Substitutions in a nanobody against a viral ACB domain-containing protein

The target was an ACB domain-containing protein from a viral metagenome: MELNLEQQFQDYVALIKTKDPLPSDSDLLILYGLYKQSTQGDCNTPQPWSIQLAARARWDAWYKNYGMDRNVAMEKYIEKVNELMDEQNGGQ

The starting binder was this nanobody, numbered sequentially along its chain: QVQLQESGGGLVQAGGSLRLSCAASGNIVSIKTMGWYRQAPGKEREFVAAISRRGNTYYADSVKGRFTISRDNAKNTVYLQMNSLKPEDTAVYYCASLNRKYWGQGTQVTVSS

Here is the predicted structure of the unmutated complex.
């Protein structure tokens, strides 16, 4: 059987949640931005004030992908998760 | 084209064990992440376990400590060792190549109380 891209994307969304330890904060923001672009398209909310650090960082990560086709965003999300799954964690 | 063939399912009593196998064939060079999913009647498909190309393993919370995923790259085969089986584990188990978007046909696992 062959899955369509949307099903593959959702499988990877679920998969990365099982990663322990979690990805770095920087990688989590990249994944967040691609996830929002994949599921909601172009950023359509007002930019938070710079003093709202966490909200601003998430918004900026989403906006960075402005104009990216939703299917391209899904593919980039999947690629990023595959990279993270093969990283050597912690260690010696 | 990737072909995935599961085997090893069957009927087992609660507390028992089964080992599932998944043999990959065809255009297998680009296979990276392999995994197991399961679906019980009337339920949505559920993630069980995954293994990366490098061999890092990942598990759903419901199976951690009971199931072990492994792979033998020389044989292009992925395994799922299932121990301490519960009736709630009853489902069709599907092998998947997540990066190539292919599933196998599934193998039935039935755990009786």
């Amino acid at each position: 059987m062959e899955l369509n891209l949307e099903q593959q994307f959702q499988d990877y969304v679920a998969l990365i949640k099982t990663k322990d330890p979690l990805p770095s904060d920087s990688d989590l923001l990249i994944l967040y931005g691609l996830y929002k672009q994949s599921t909601q398209g172009d950023c359509n909310t007002p930019q938070p004030w710079s003093i709202q650090l966490a909200a601003r960082a998430r918004w900026d990560a989403w906006y960075k992908n402005y104009g990216m086709d939703r299917n391209v965003a899904m593919e980039k999300y999947i690629e990023k998760v595959n990279e993270l799954m093969d990283e050597q964690n912690g260690g010696q | 084209q990737v072909q995935l063939q599961e085997s090893g399912g069957g009927l087992v009593q609660a507390g028992g064990s089964l080992r599932l196998s998944c043999a990959a064939s065809g255009n297998i060079v680009s296979i990276k992440t392999m995994g197991w999913y399961r679906q019980a009647p009337g339920k949505e498909r559920e993630f069980v376990a995954a293994i990366s190309r490098r061999g890092n393993t990942y598990y759903a919370d419901s199976v951690k400590g009971r199931f072990t995923i492994s792979r033998d790259n020389a044989k292009n085969t992925v395994y799922l060792q299932m121990n301490s089986l519960k009736p709630e584990d009853t489902a069709v188990y599907y092998c998947a190549s997540l990066n190539r978007k292919y599933w196998g046909q599934g193998t039935q696992v039935t755990v009786s109380s």

All structures and binding outcomes here were predicted from modelled complexes, and none was measured.

The first step, p.Arg54Val in the binder's CDR2 loop, left the predicted interface about as strong as before. Arg54 had hydrogen-bonded to target Asp86 and Gln88, whereas valine only rested against Asp86, and binder Arg53 also lost its backbone bond to Asp86. These bonds appeared dispensable in this setting. The starting design remained the parent.

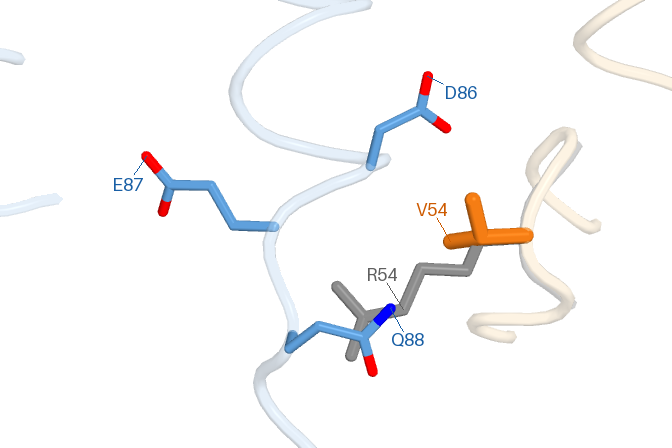
The p.Arg54Val site with target Asp86, Glu87 and Gln88, showing the old side chain in gray, the new one in orange and target residues in blue. Dashes in these pictures mark polar contacts in a single prediction; the text counts only contacts that most of the models share.

Against the target, the p.Asn56Arg variant was predicted to perform worse than the parent and was dropped. Asn56, also in CDR2, had hydrogen-bonded to the backbone of target Met85 and Glu87. The variant could not be placed reliably, but another long, positive side chain near binder Arg53 and Arg54 may have been unwelcome.

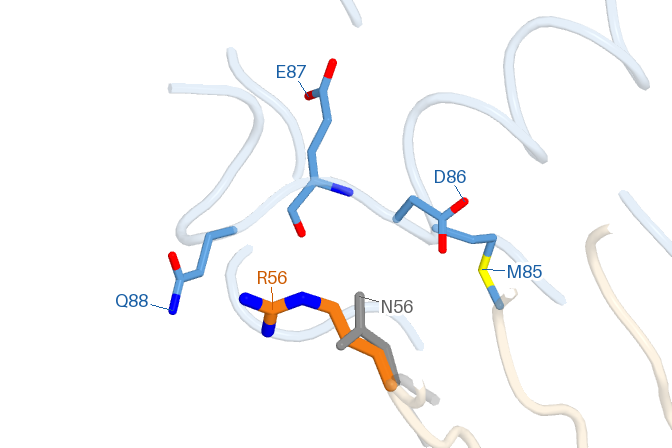
The p.Asn56Arg site with target Met85, Asp86, Glu87 and Gln88.

With p.Tyr58Lys in place, predicted binding fell, so the parent stayed. This CDR2 tyrosine had lain against target Thr18, Lys19 and Met85 and hydrogen-bonded to the Met85 backbone. The variant's position was uncertain. Lysine plausibly lacked the flat surface for this patch and brought a like charge close to Lys19.

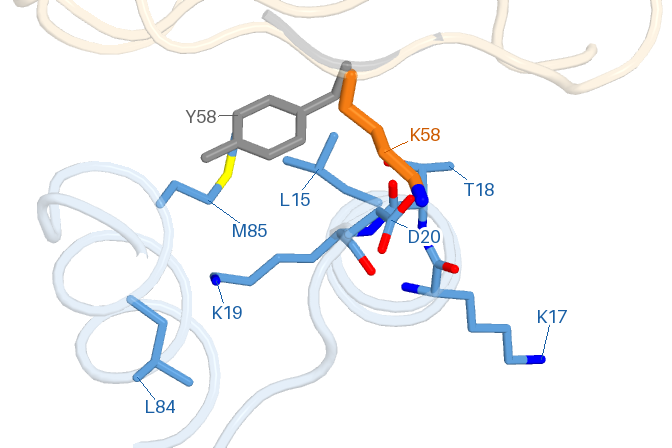
The p.Tyr58Lys variant laid onto the parent's pose, near target Thr18, Lys19 and Met85.

In the model, p.Leu98Ser in CDR3 weakened the interface and was not kept. Leu98 had touched target Tyr12 while its backbone bonded to target Gln8. No dependable arrangement emerged for serine, which was probably too small and polar to replace that hydrophobic contact.

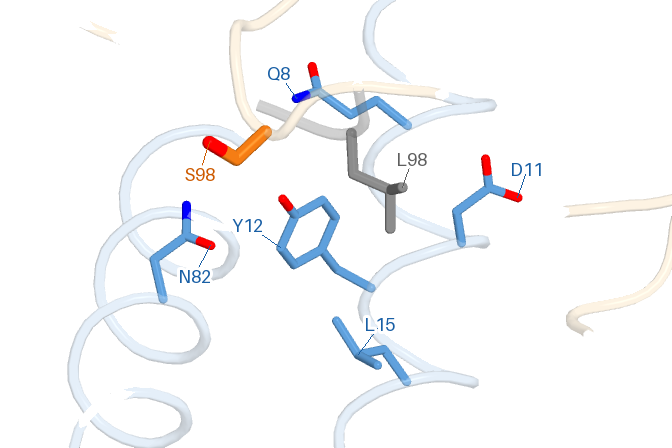
The p.Leu98Ser site with target Gln8, Tyr12 and Leu15.

The p.Tyr58Ile variant was expected to bind less well than the parent and was set aside. Its binding geometry was unresolved. Isoleucine is hydrophobic but short and branched, so greasiness alone seemed insufficient to span target Thr18, Lys19 and Met85 as the ring had.

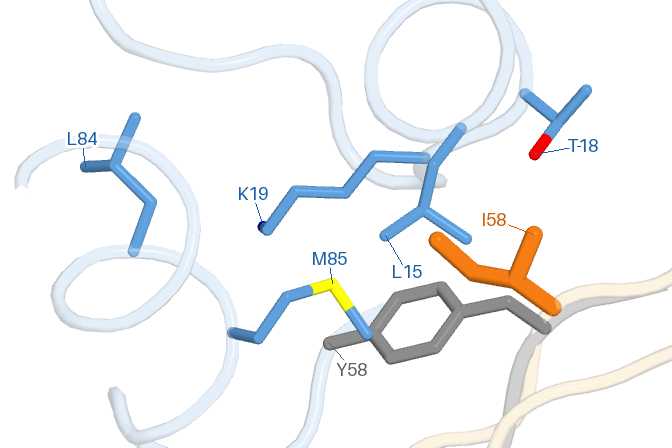
The p.Tyr58Ile site with target Thr18, Lys19 and Met85.

With p.Thr33Met in CDR1, predicted binding rose sharply. Threonine had hydrogen-bonded to target Asn82, while methionine reached the nonpolar side chains of target Leu15 and Met85. Binder Ser52 lost its contact with Met85, and binder Arg54 no longer lay against Asp86. Covering a hydrophobic patch with a flexible side chain was apparently worth much more than what was given up. This variant became the parent.

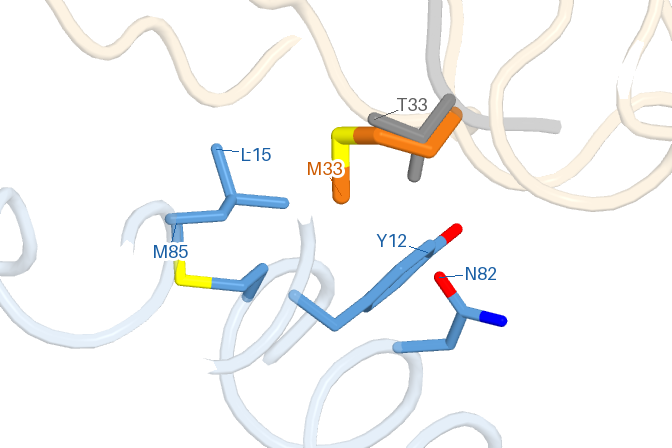
The p.Thr33Met site with target Leu15, Asn82 and Met85.

According to the model, p.Val29Ser/p.Tyr102Leu strengthened the interface, and both substitutions were carried forward. Position 29 in CDR1 had no persistent target contact before or after, and position 102 in CDR3 touched target Glu2 either way. Salt bridges from binder Lys32 to target Glu79 and binder Arg53 to target Asp86 disappeared. The contacts did not explain the gain, and neither substitution could be credited alone.

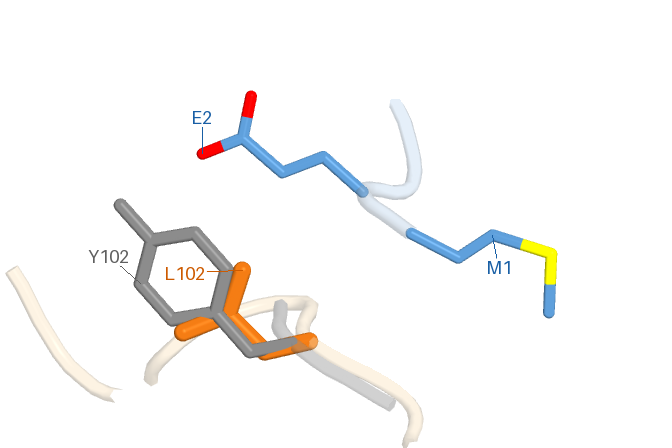
The p.Tyr102Leu site with target Met1 and Glu2.

Against the target, p.Tyr58Asn was predicted to perform far worse than the parent and was discarded. The model could not settle on a complex. Asparagine can form hydrogen bonds, but it probably left much of the surface on target Thr18, Lys19 and Met85 uncovered.

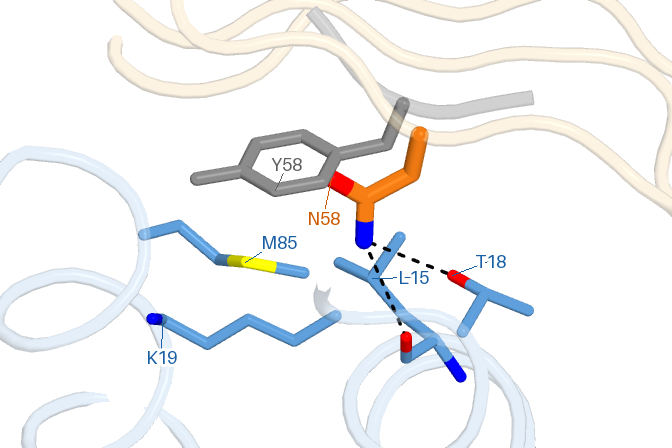
The p.Tyr58Asn site with target Thr18, Lys19 and Met85.

With p.Ser52Leu in CDR2, computed binding fell steeply, and the parent was retained. Ser52 had sat against target Asp86 and hydrogen-bonded to it. The variant lacked a trustworthy placement, but leucine has no hydroxyl and would likely crowd the acidic side chain.

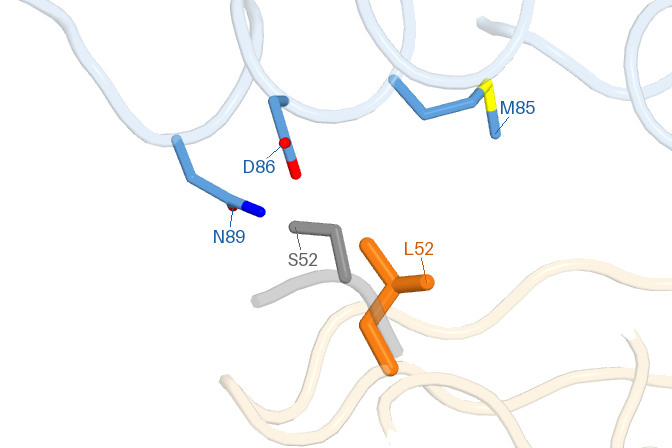
The p.Ser52Leu site with target Met85, Asp86 and Asn89.

The model had p.Arg54Val/p.Leu102Gly weakening the interface greatly, with no reliable binding geometry, and neither was kept. In the parent, Arg54 had engaged target Asp86 and Gln88, and Leu102 had touched target Glu2. Because Val54 had been tolerated earlier, suspicion fell on glycine, which removes a side chain and can loosen a loop. However, the parent had since changed, and glycine was not tried alone.

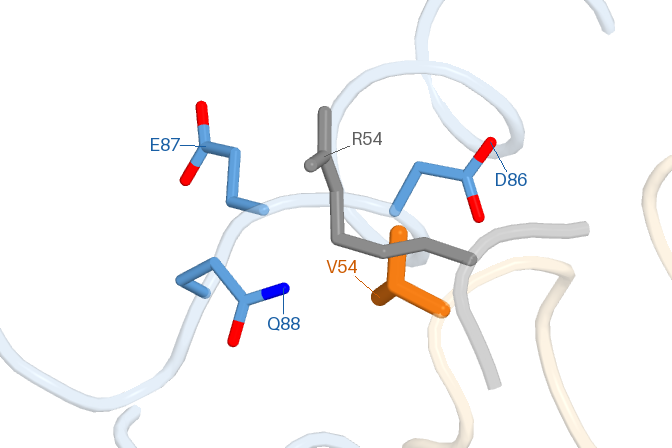
The p.Arg54Val site in the double variant, with target Asp86, Glu87 and Gln88.

The p.Leu98Phe variant was predicted to perform worse than the parent and was dropped. By now Leu98 touched both Tyr12 and Leu15 of the target. Phenylalanine kept Tyr12 and the backbone bond to target Gln8 but lost Leu15. Together with the serine result, this suggested that the site favored leucine's particular size and shape.

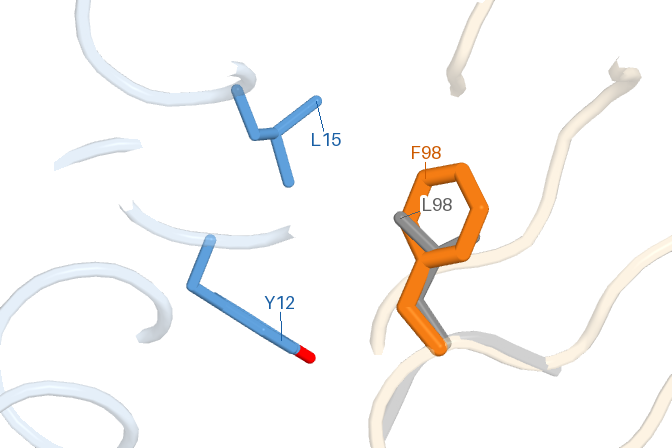
The p.Leu98Phe site with target Tyr12 and Leu15.

With p.Ser52Arg/p.Asn99His in place, predicted binding dropped a long way, so the parent stood. Ser52 had bonded to target Asp86, and the backbone of Asn99 in CDR3 to target Gln8 and Tyr12. The variant's orientation was uncertain. Arginine might, like leucine, have been too bulky at 52 despite its complementary charge, but histidine's share could not be separated.

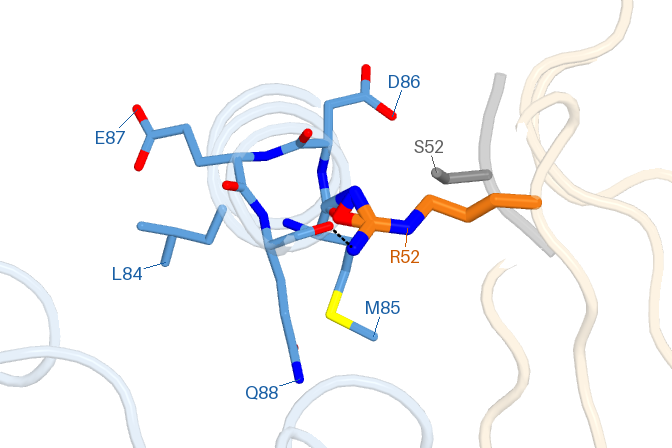
The p.Ser52Arg site in the double variant, with target Met85, Asp86 and Glu87.

In the model, p.Lys101Tyr in CDR3 strengthened the interface, giving a new parent. Lysine had touched target Leu3 and Gln8, with a bond between its backbone and that of Leu3. Tyrosine instead lay along target Asn4, Gln7 and Gln8. Binder Tyr94 and Trp103 lost interactions with target Met1, as did binder Leu102 with target Glu2. A broad ring against the helix seemed to outweigh a hold on the tip of the target chain.

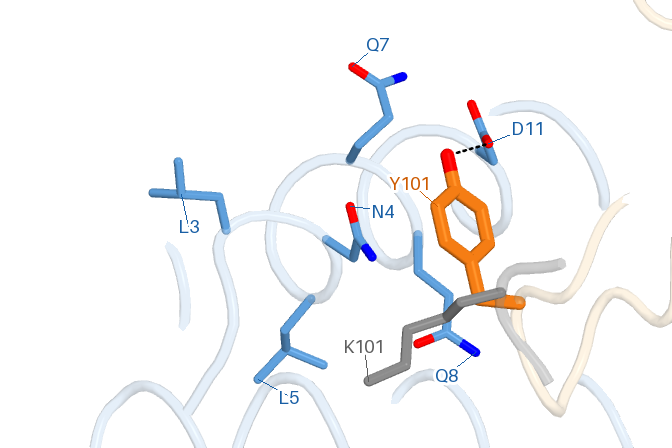
The p.Lys101Tyr site with target Leu3, Asn4, Gln7 and Gln8.

Against the target, p.Tyr58Trp/p.Tyr101Arg was predicted to do far worse than the parent and was rejected. It replaced both the ring on target Thr18, Lys19 and Met85 and the ring on target Asn4, Gln7 and Gln8. With no dependable complex to inspect, this step alone could not apportion the loss.

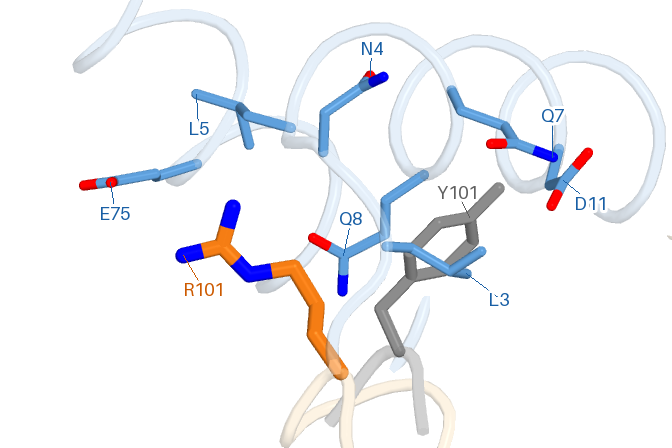
The p.Tyr101Arg site in the double variant, with target Asn4, Gln7 and Gln8.

With p.Tyr101Arg alone, predicted binding fell, and Tyr101 was kept. Arginine touched target Leu3, Leu5 and Gln8, hydrogen-bonded to Gln8 and restored the backbone bond to Leu3. Binder Leu102 and Trp103 regained target Glu2 and Met1, respectively. This resembled the lysine arrangement and again suggested that the ring's contact along the helix mattered more. The milder loss also implied that Trp58 had added harm in the preceding step, perhaps through its bulk.

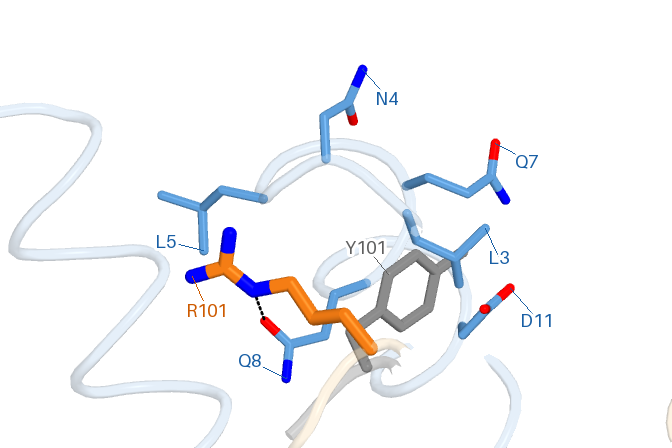
The p.Tyr101Arg site with target Leu3, Leu5 and Gln8.

The model indicated that p.Tyr58Gln weakened the interface severely, and it was not adopted. Glutamine still touched target Thr18, Lys19 and Met85, and exchanged the Met85 backbone bond for bonds to the backbone of target Lys19 and Asp20. Binder Ser52 and Leu98 gained hydrogen bonds to target Met85 and Tyr12, respectively, but Leu98 lost target Leu15 and binder Tyr101 lost target Asn4. Extra polar bonds apparently could not replace the ring's fit.

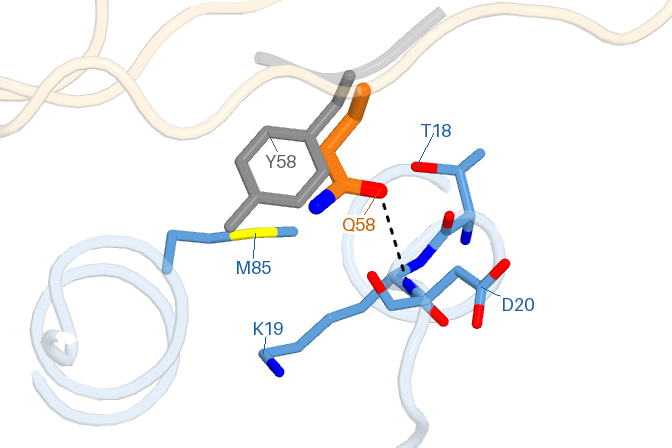
The p.Tyr58Gln site with target Thr18, Lys19, Asp20 and Met85.

The p.Asn56Phe variant was predicted to perform on par with the parent, which stayed. Phenylalanine traded the bonds to the target backbone for contact with target Asp86, Glu87 and Gln88. Binder Arg54 shifted its contact from Gln88 to Asp86, and binder Tyr101 gained target Asp11. Position 56 could evidently accept bulk, so arginine's earlier loss more likely reflected charge or flexibility.

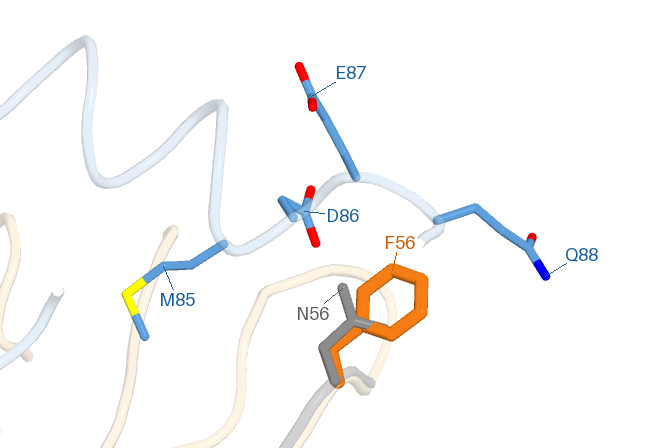
The p.Asn56Phe site with target Asp86, Glu87 and Gln88.

With p.Tyr58Phe in place, predicted binding stayed level, and the parent was unchanged. Phenylalanine preserved contact with target Thr18, Lys19 and Met85 without the hydrogen bond to the Met85 backbone. Since this substitution removed only the hydroxyl, it pointed to the six-membered ring as what the other replacements at 58 had lacked.

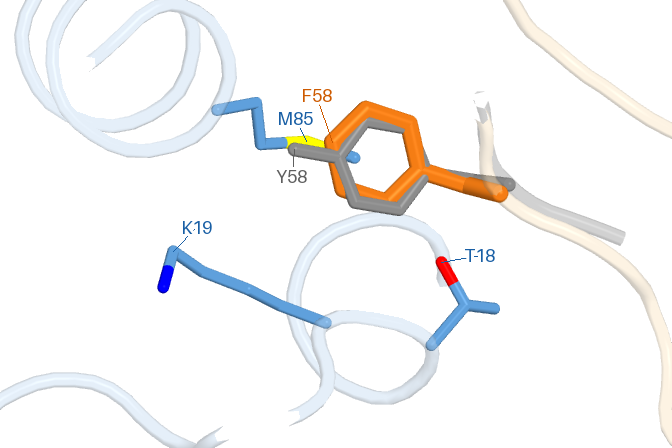
The p.Tyr58Phe site with target Thr18, Lys19 and Met85.

In the model, p.Tyr59His in CDR2 left the interface intact and was not carried forward. Both side chains merely grazed target Thr18, consistent with a peripheral position that contributed little.

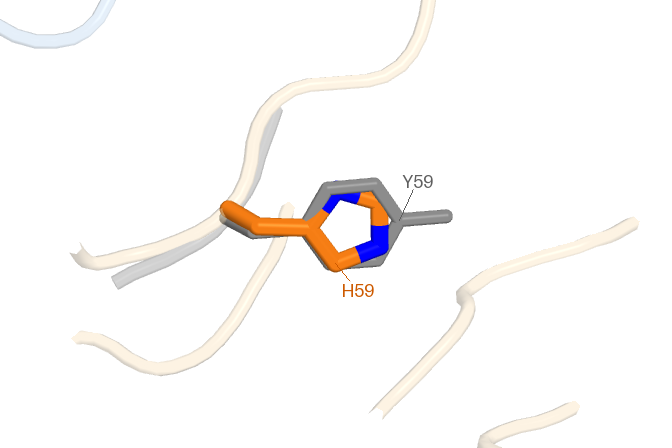
The p.Tyr59His site, with no target residue close enough to be drawn.

The best design overall carried p.Val29Ser/p.Thr33Met/p.Lys101Tyr/p.Tyr102Leu, had a confidently modelled interface and was predicted to bind far better than the start. Its sequence was: QVQLQESGGGLVQAGGSLRLSCAASGNISSIKMMGWYRQAPGKEREFVAAISRRGNTYYADSVKGRFTISRDNAKNTVYLQMNSLKPEDTAVYYCASLNRYLWGQGTQVTVSS

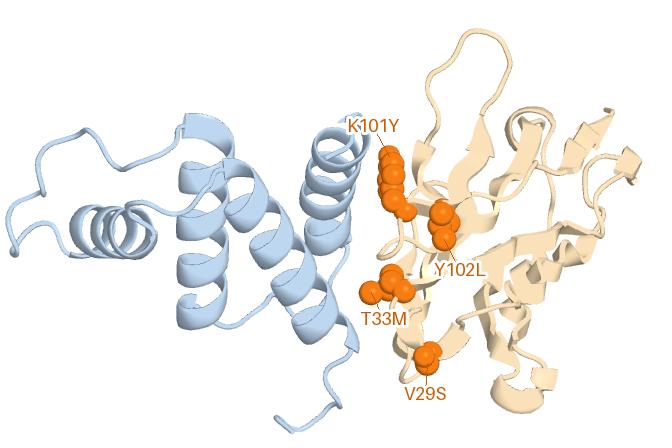
The whole final complex, with the target pale blue, the binder pale orange and side chains that differ from the start as orange spheres.

The predictions favored a binder that covered the target's helices with well-fitted nonpolar and aromatic side chains. Methionine at binder position 33 gave the largest predicted gain and, in the final complex, rested on target Met85. Position 58 needed tyrosine or phenylalanine across target Thr18, Lys19 and Met85, while framework Phe47, which was never varied, covered target Leu15 and Thr18. In CDR3, leucine suited position 98 against target Tyr12 and Leu15, and tyrosine suited 101 along target Asn4, Gln7 and Gln8. The backbone at binder positions 98 and 99 supplied hydrogen bonds in the same region.

Around target Asp86, the predictions favored a small hydrogen-bonding serine at binder position 52, supported by backbone bonds from binder Arg53 and Arg54. There was more latitude at 56, which accepted phenylalanine, at 59, and, in the starting design at least, at 54. The models argued against bulk at 52, arginine at 56, nonaromatic residues and probably tryptophan at 58, serine or phenylalanine at 98, long positive side chains at 101, and the pairing of Val54 with Gly102. Trading a well-fitted ring for extra hydrogen bonds did not pay in these predictions.